Biochemist: The target is a Mycobacterium glycosyltransferase: MTISMVPPAAALNPMAARSLVGLAGLPTILATGPFDDQADAEQLAAAFATVRSRCRAQLVLLGAGEYRTIVVRRSLAQGVGTSVHVIRDLTEDRWPYLIAAADVVVPNHTAEHTTLLDVLGAGRPVVAQADPTTVRLVVPASAGLIYRPGDVSGMAAALLRLLTTPSLRHGMGCRARTVARKYHLQRMAV

The starting minibinder is: MTEEEFEEKRGKFVEWLKELKEKGLATKDELYEKLYEFVMASPRIIDPESPASKKLRKVMYGDD

Folding the sequences together gives this model.
Amino acid sequence: MTISMVPPAAALNPMAARSLVGLAGLPTILATGPFDDQADAEQLAAAFATVRSRCRAQLVLLGAGEYRTIVVRRSLAQGVGTSVHVIRDLTEDRWPYLIAAADVVVPNHTAEHTTLLDVLGAGRPVVAQADPTTVRLVVPASAGLIYRPGDVSGMAAALLRLLTTPSLRHGMGCRARTVARKYHLQRMAV
Amino acid sequence: MTEEEFEEKRGKFVEWLKELKEKGLATKDELYEKLYEFVMASPRIIDPESPASKKLRKVMYGDD
């Protein structure tokens, strides 16, 4: 399995990546699994519906988990379900293109550090739930925005800010790539 | 509190972290613990381009 470094952002244009993976040419939120917490799934759906009231964005759900269907069902109930895409079967050849298609990534807060570092290495800012790990990796680097657990409106505001402010998104992505390279080099130097 | 008041509070917090680091009064792990506590106590989205955020990057990552 190759959870390898994602190709540099300059190697893949987001619009081209969206075309290759069958997504619309729209601002893209990539939420990575597993989707194994009901409250988190409901929070994501509520935040996405709020985002949709102000921005024509699409949401991609990547990964397994029984509560993925809650995100879909809640989004349908809010009238935005056709903008939610589910990708259950991920081959290692598709992973780099899904990351490249994303403008912002919402990582599962229990995900391994290597998954977060791979996202950051692709030059993609994150909107992450605050915990000791995400705060350490994201806040000092300015590699994304943090929301507190349960803060649906904070999550939506963070997503909207990144989706609607290209210069901020670009700057945070550059810093994300820089800090990810630093951590990868430190790990490889062992 | 207003956005300005929050950024002032954060600026003072970052200056405190810098002082702890320079005086050898906290390990790096302890600095991250203090940062986590500040984030959890704060209701606001952090502006990554504010002066406080730029200073925090220098404190935690060195020579910038």

Structural biologist: These structures and binding effects are model predictions, so experiments might show something different.

Biochemist: In the binder's loop, Asp47 grazes target Arg161, and Pro48 rests against target Leu168 and Met172. Do D47E and P48F improve recognition?

Structural biologist: No, predicted recognition is about the same, so the starting design remains the current lead. Glu47 reaches target Val139, while Phe48 only brushes target Leu145 and Met172. Gains and losses may cancel.

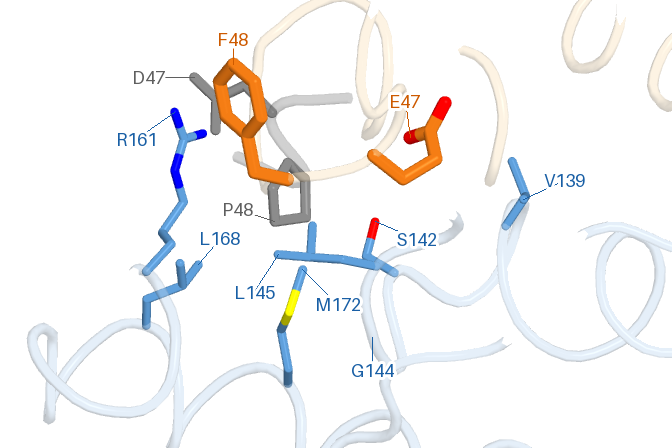
D47E and P48F near target Val139, Leu145, Arg161, Leu168 and Met172, with old side chains gray, new ones orange and target residues blue. In every panel, a dashed line is a polar contact in that particular model; a bond that most other predictions lack is treated as absent in the text.

Biochemist: Binder Tyr36 lies against target Asp131, Pro132 and Val135, and binder Ser53 skims target Ser142. Do Y36N and S53A hurt binding?

Structural biologist: Yes, they hurt predicted binding. Asn36 keeps only target Pro132, and Ala53 makes no lasting contact. Losing the ring's broad surface is a plausible cause, though neither mutation is isolated.

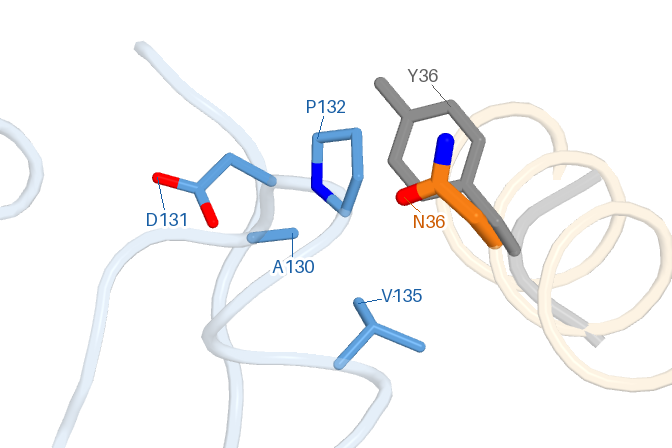
Y36N beside target Asp131, Pro132 and Val135.

Biochemist: Binder Val39 touches target Val135, Met40 meets target Pro149 and has a backbone hydrogen bond to target Arg148, and Ile45 touches target Leu145. Is the effect of V39I, M40F and I45R on affinity positive, negative or null?

Structural biologist: Strongly negative, as computed. No reliable bound arrangement emerges, so contacts cannot tell us which mutation is responsible.

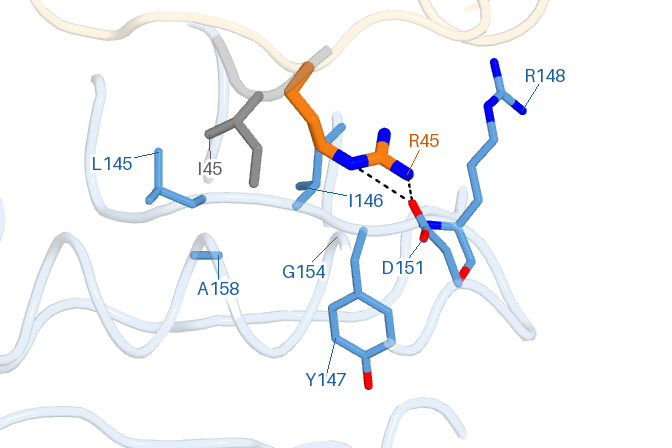
I45R near target Leu145, Ile146, Tyr147 and Gly154.

Biochemist: Binder Ile46 lightly contacts target Val139, Leu145 and Arg161. I46K: good idea or bad idea for binding?

Structural biologist: Bad idea; predicted binding drops. The binder's placement becomes uncertain, but a positive charge may sit poorly beside hydrophobic residues and an arginine.

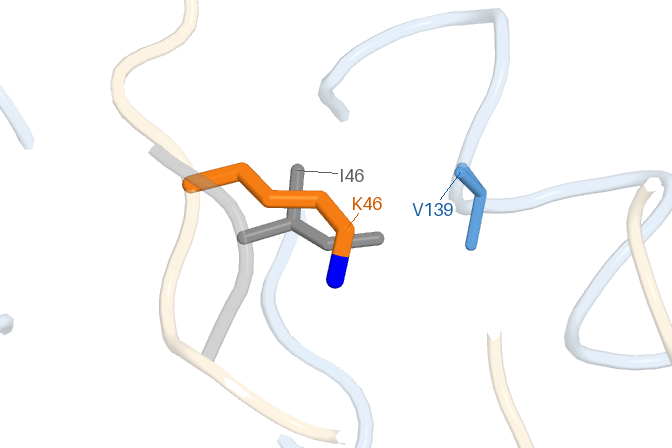
I46K beside target Val139.

Biochemist: Arg57, in the binder's third helix, contacts target Ala141, Ser142 and Arg175, hydrogen-bonding to the serine. Does R57H improve recognition?

Structural biologist: Yes, predicted recognition improves greatly, and this candidate becomes the current lead. His57 hydrogen-bonds to the backbone of target Pro140. Being shorter and mostly neutral, it probably relieves repulsion from target Arg175.

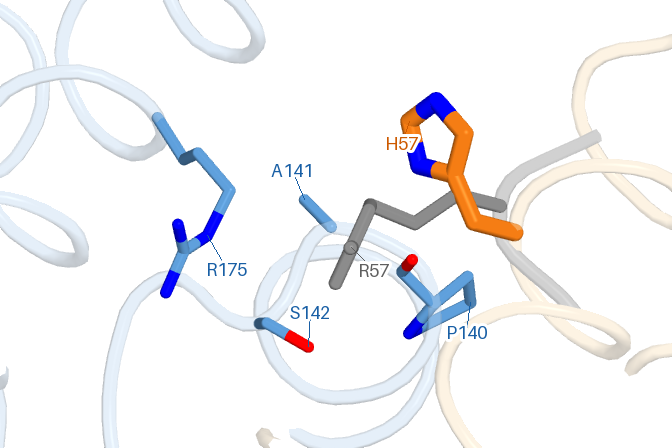
R57H with target Pro140, Ala141, Ser142 and Arg175.

Biochemist: Leu35, in the binder's second helix, nestles against target Val135, Val139 and Pro140. Does L35F hurt binding?

Structural biologist: Yes, modelled binding suffers badly, and the complex has no dependable arrangement. The rigid ring may be too bulky for a spot that suits leucine.

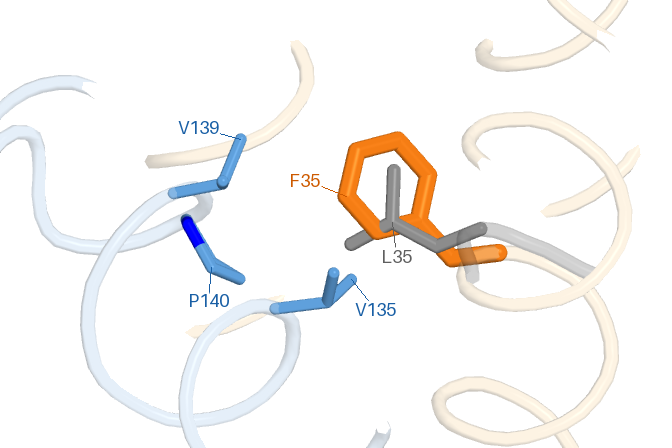
L35F beside target Val135, Val139 and Pro140.

Biochemist: In the current lead, loop residue Ile45 touches target Leu145, Tyr147 and Gly154. Is I45P positive, negative or null for affinity?

Structural biologist: Essentially null in the prediction, so isoleucine stays. Pro45 merely grazes target Ile146, and the contacts don't explain why so little is lost.

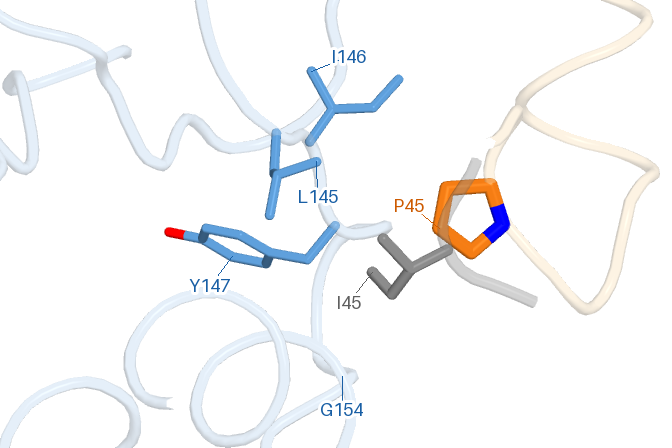
I45P with target Leu145, Ile146, Tyr147 and Gly154.

Biochemist: In the binder's third helix, Lys54 has no stable target contact and Met60 leans on target Pro140. K54R with M60F: good idea or bad?

Structural biologist: Good idea; predicted affinity rises, and both join the current lead. Arg54 still has no stable partner, and binder His57 loses its hydrogen bond. Phe60 meets target Pro140, and aromatic rings often pair well with proline, but either mutation could contribute.

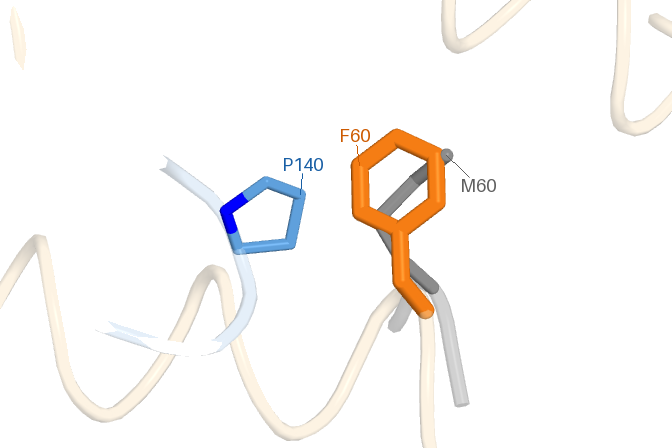
M60F beside target Pro140.

Biochemist: Binder Met40 still contacts target Arg148 and Pro149. Does M40L improve recognition?

Structural biologist: No, computed recognition is unaffected, and the current lead stands. Leu40 keeps the backbone hydrogen bond, which needs no particular side chain, but loses target Pro149. New contacts from binder Tyr36 to target Ala130 and binder Leu56 to target Val139 may compensate.

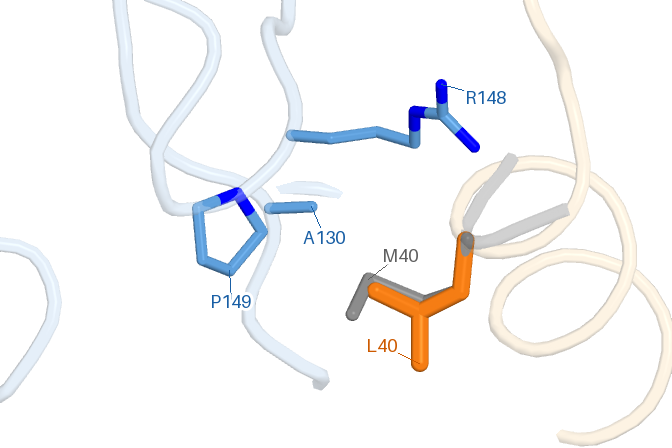
M40L near target Ala130, Arg148 and Pro149.

Biochemist: Binder Tyr36 covers target Asp131, Pro132 and Val135. Does Y36L hurt binding?

Structural biologist: Yes, predicted binding falls sharply. Leu36 touches the same residues, while binder Pro48 loses target Leu168. Those contacts hardly explain so large a drop; tyrosine's flat ring or hydroxyl may matter.

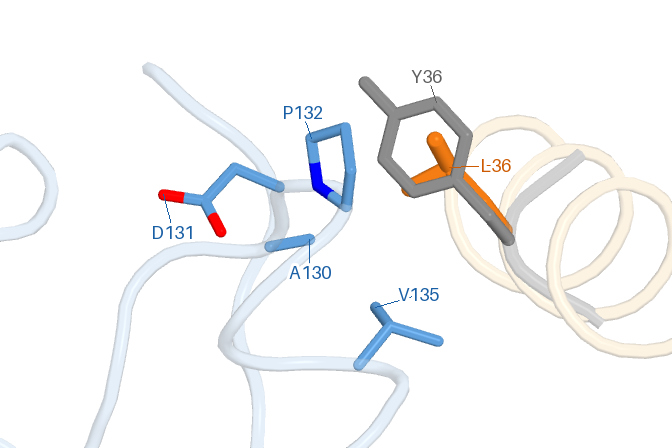
Y36L with target Asp131, Pro132 and Val135.

Biochemist: Binder Asp47 now forms a salt bridge with target Arg161. Is the effect of D47F positive, negative or null?

Structural biologist: Negative for predicted affinity. Phe47 lies against the arginine but cannot pair with its charge, and binder Glu49 loses its own bridge there. That apparently outweighs packing gained elsewhere.

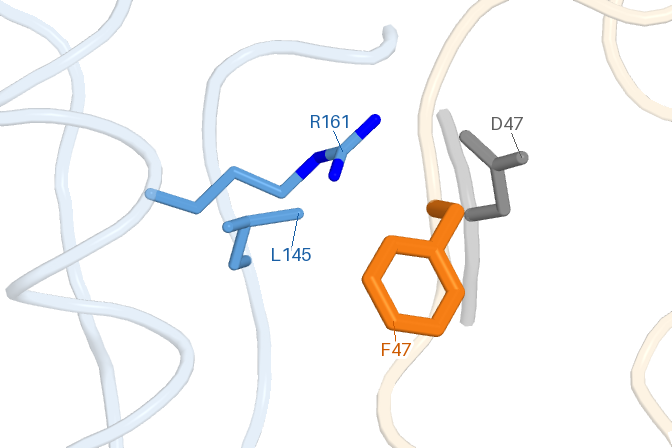
D47F beside target Leu145 and Arg161.

Biochemist: Binder Tyr36 sits on its usual patch, Ile46 brushes target Val139 and Leu145, and Glu49 bridges to target Arg161 and touches target Leu168. Y36F, I46V and E49W: good idea or bad?

Structural biologist: Bad idea; modelled binding drops steeply. Phe36 keeps tyrosine's contacts, Val46 skims target Leu145, and Trp49 shifts to target Gly171 and Arg175. The lost salt bridge, loosened neighbouring loop contacts or missing hydroxyl could each contribute.

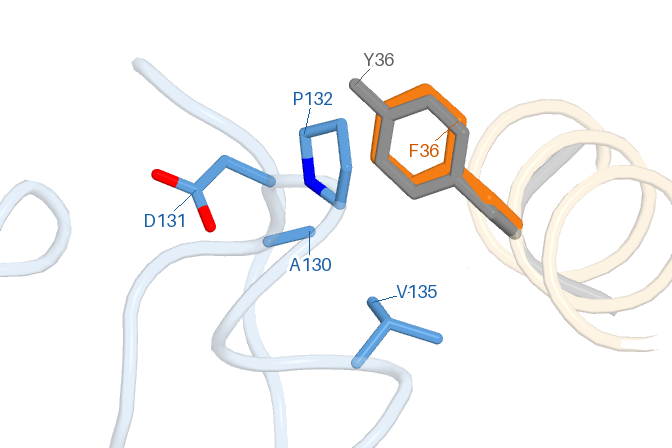
Y36F near target Asp131, Pro132 and Val135.

Biochemist: Binder Tyr32 rests on target Arg136, Met40 meets target Arg148 and Pro149, and Glu49 meets target Arg161 and Leu168. Do Y32F, M40W and E49I improve recognition?

Structural biologist: No, predicted recognition worsens greatly. Phe32 stays on target Arg136 and Trp40 adds target Ala130, but Ile49 only grazes target Leu168. Losing the salt bridge is again a suspect, though never isolated.

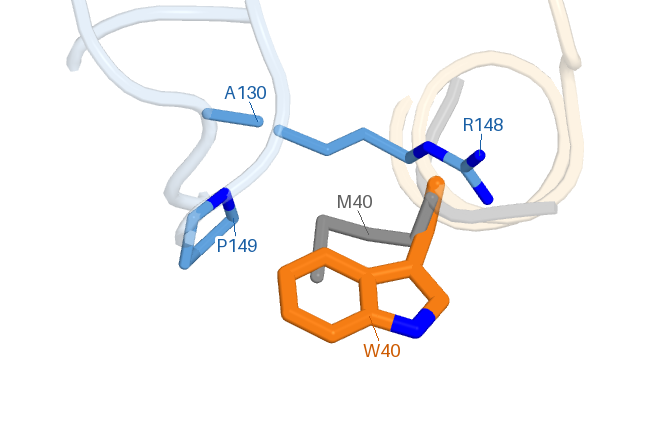
M40W with target Ala130, Arg148 and Pro149.

Biochemist: Arg10, in the binder's first helix, has no persistent target contact, Asp29 forms a salt bridge with target Arg136, and Met40 sits as before. Do R10Y, D29E and M40L hurt binding?

Structural biologist: No, they help predicted binding, and this candidate becomes the current lead. Tyr10 gains no steady contact, Glu29 keeps the bridge, and Leu40 keeps the backbone bond. Binder Ile45 and Ile46 gain packing against target Ile146 and Val139, respectively. Since M40L alone is neutral, the benefit probably involves R10Y, D29E or the combination.

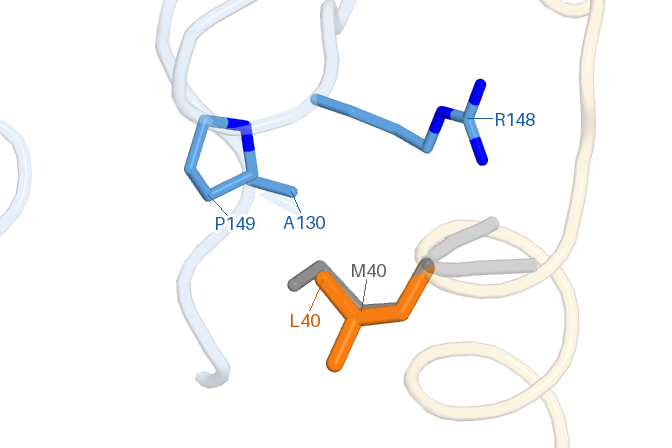
M40L beside target Ala130, Arg148 and Pro149.

Biochemist: Binder Tyr32 touches target Arg136, and binder Phe60 touches target Pro140. Are Y32Q and F60W together positive, negative or null?

Structural biologist: Negative for computed affinity. Both new residues keep those partners, but binder Glu29 loses its salt bridge. Tyrosine may help position target Arg136, although the larger tryptophan could also be responsible.

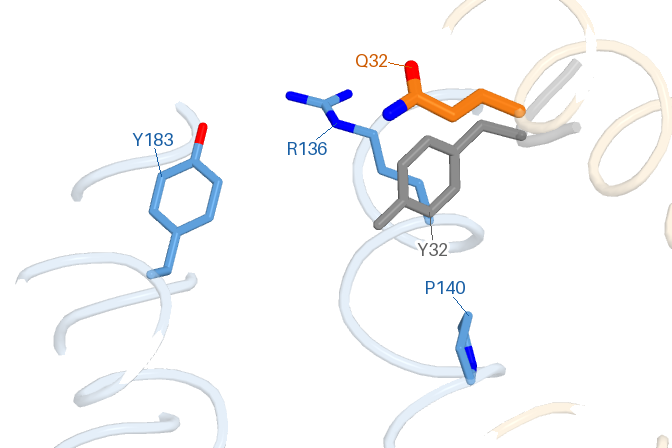
Y32Q near target Arg136, Pro140 and Tyr183.

Biochemist: Binder Leu35 contacts target Val135, Val139 and Pro140, and binder Tyr61 contacts target Pro140, Ala141 and Val179. L35F with Y61L: good idea or bad?

Structural biologist: Bad idea; expected binding is far weaker. Phe35 loses target Pro140, and Leu61 misses target Val179. L35F is already damaging alone, so the share due to Y61L is unclear.

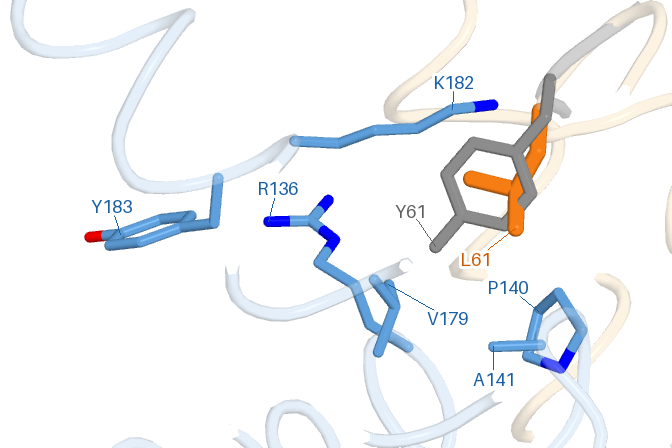
Y61L near target Pro140, Ala141 and Val179.

Biochemist: Which candidate comes out best overall?

Structural biologist: The one carrying R10Y, D29E, M40L, K54R, R57H and M60F. It is predicted to bind far better than the start, with a confidently modelled interface: MTEEEFEEKYGKFVEWLKELKEKGLATKEELYEKLYEFVLASPRIIDPESPASRKLHKVFYGDD

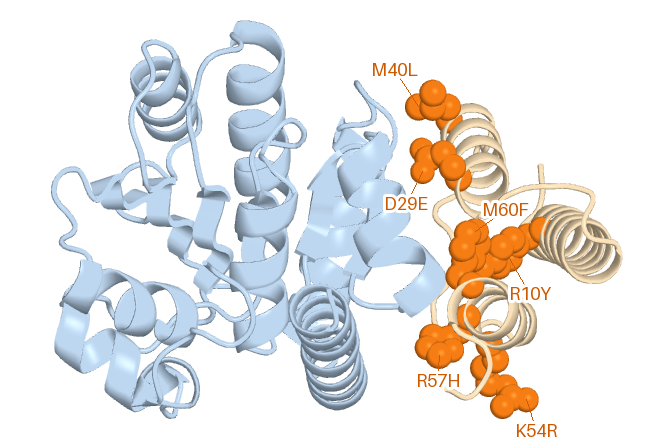
The final complex, with the target pale blue, the binder pale orange and side chains that differ from the start as orange spheres.

Biochemist: What does this target want from a binder?

Structural biologist: The predictions favor closely fitted packing along the target's stretch from Ala130 to Ala141. On the binder, that means leucine at 35, tyrosine at 36, and the rings of His57, Phe60 and Tyr61 around target Pro140, though only His57 among those three is tested alone. They also favor acidic partners for the target's arginines: binder Glu29, alongside Tyr32, for Arg136, and binder Asp47 and Glu49 for Arg161.

Binder position 40 accepts methionine or leucine, keeping its backbone bond to target Arg148, and 45 tolerates proline. The predictions argue against arginine at 57 near target Arg175, lysine in place of hydrophobic Ile46, phenylalanine at 35, smaller side chains at 36, and trading the loop's acids for hydrophobic residues.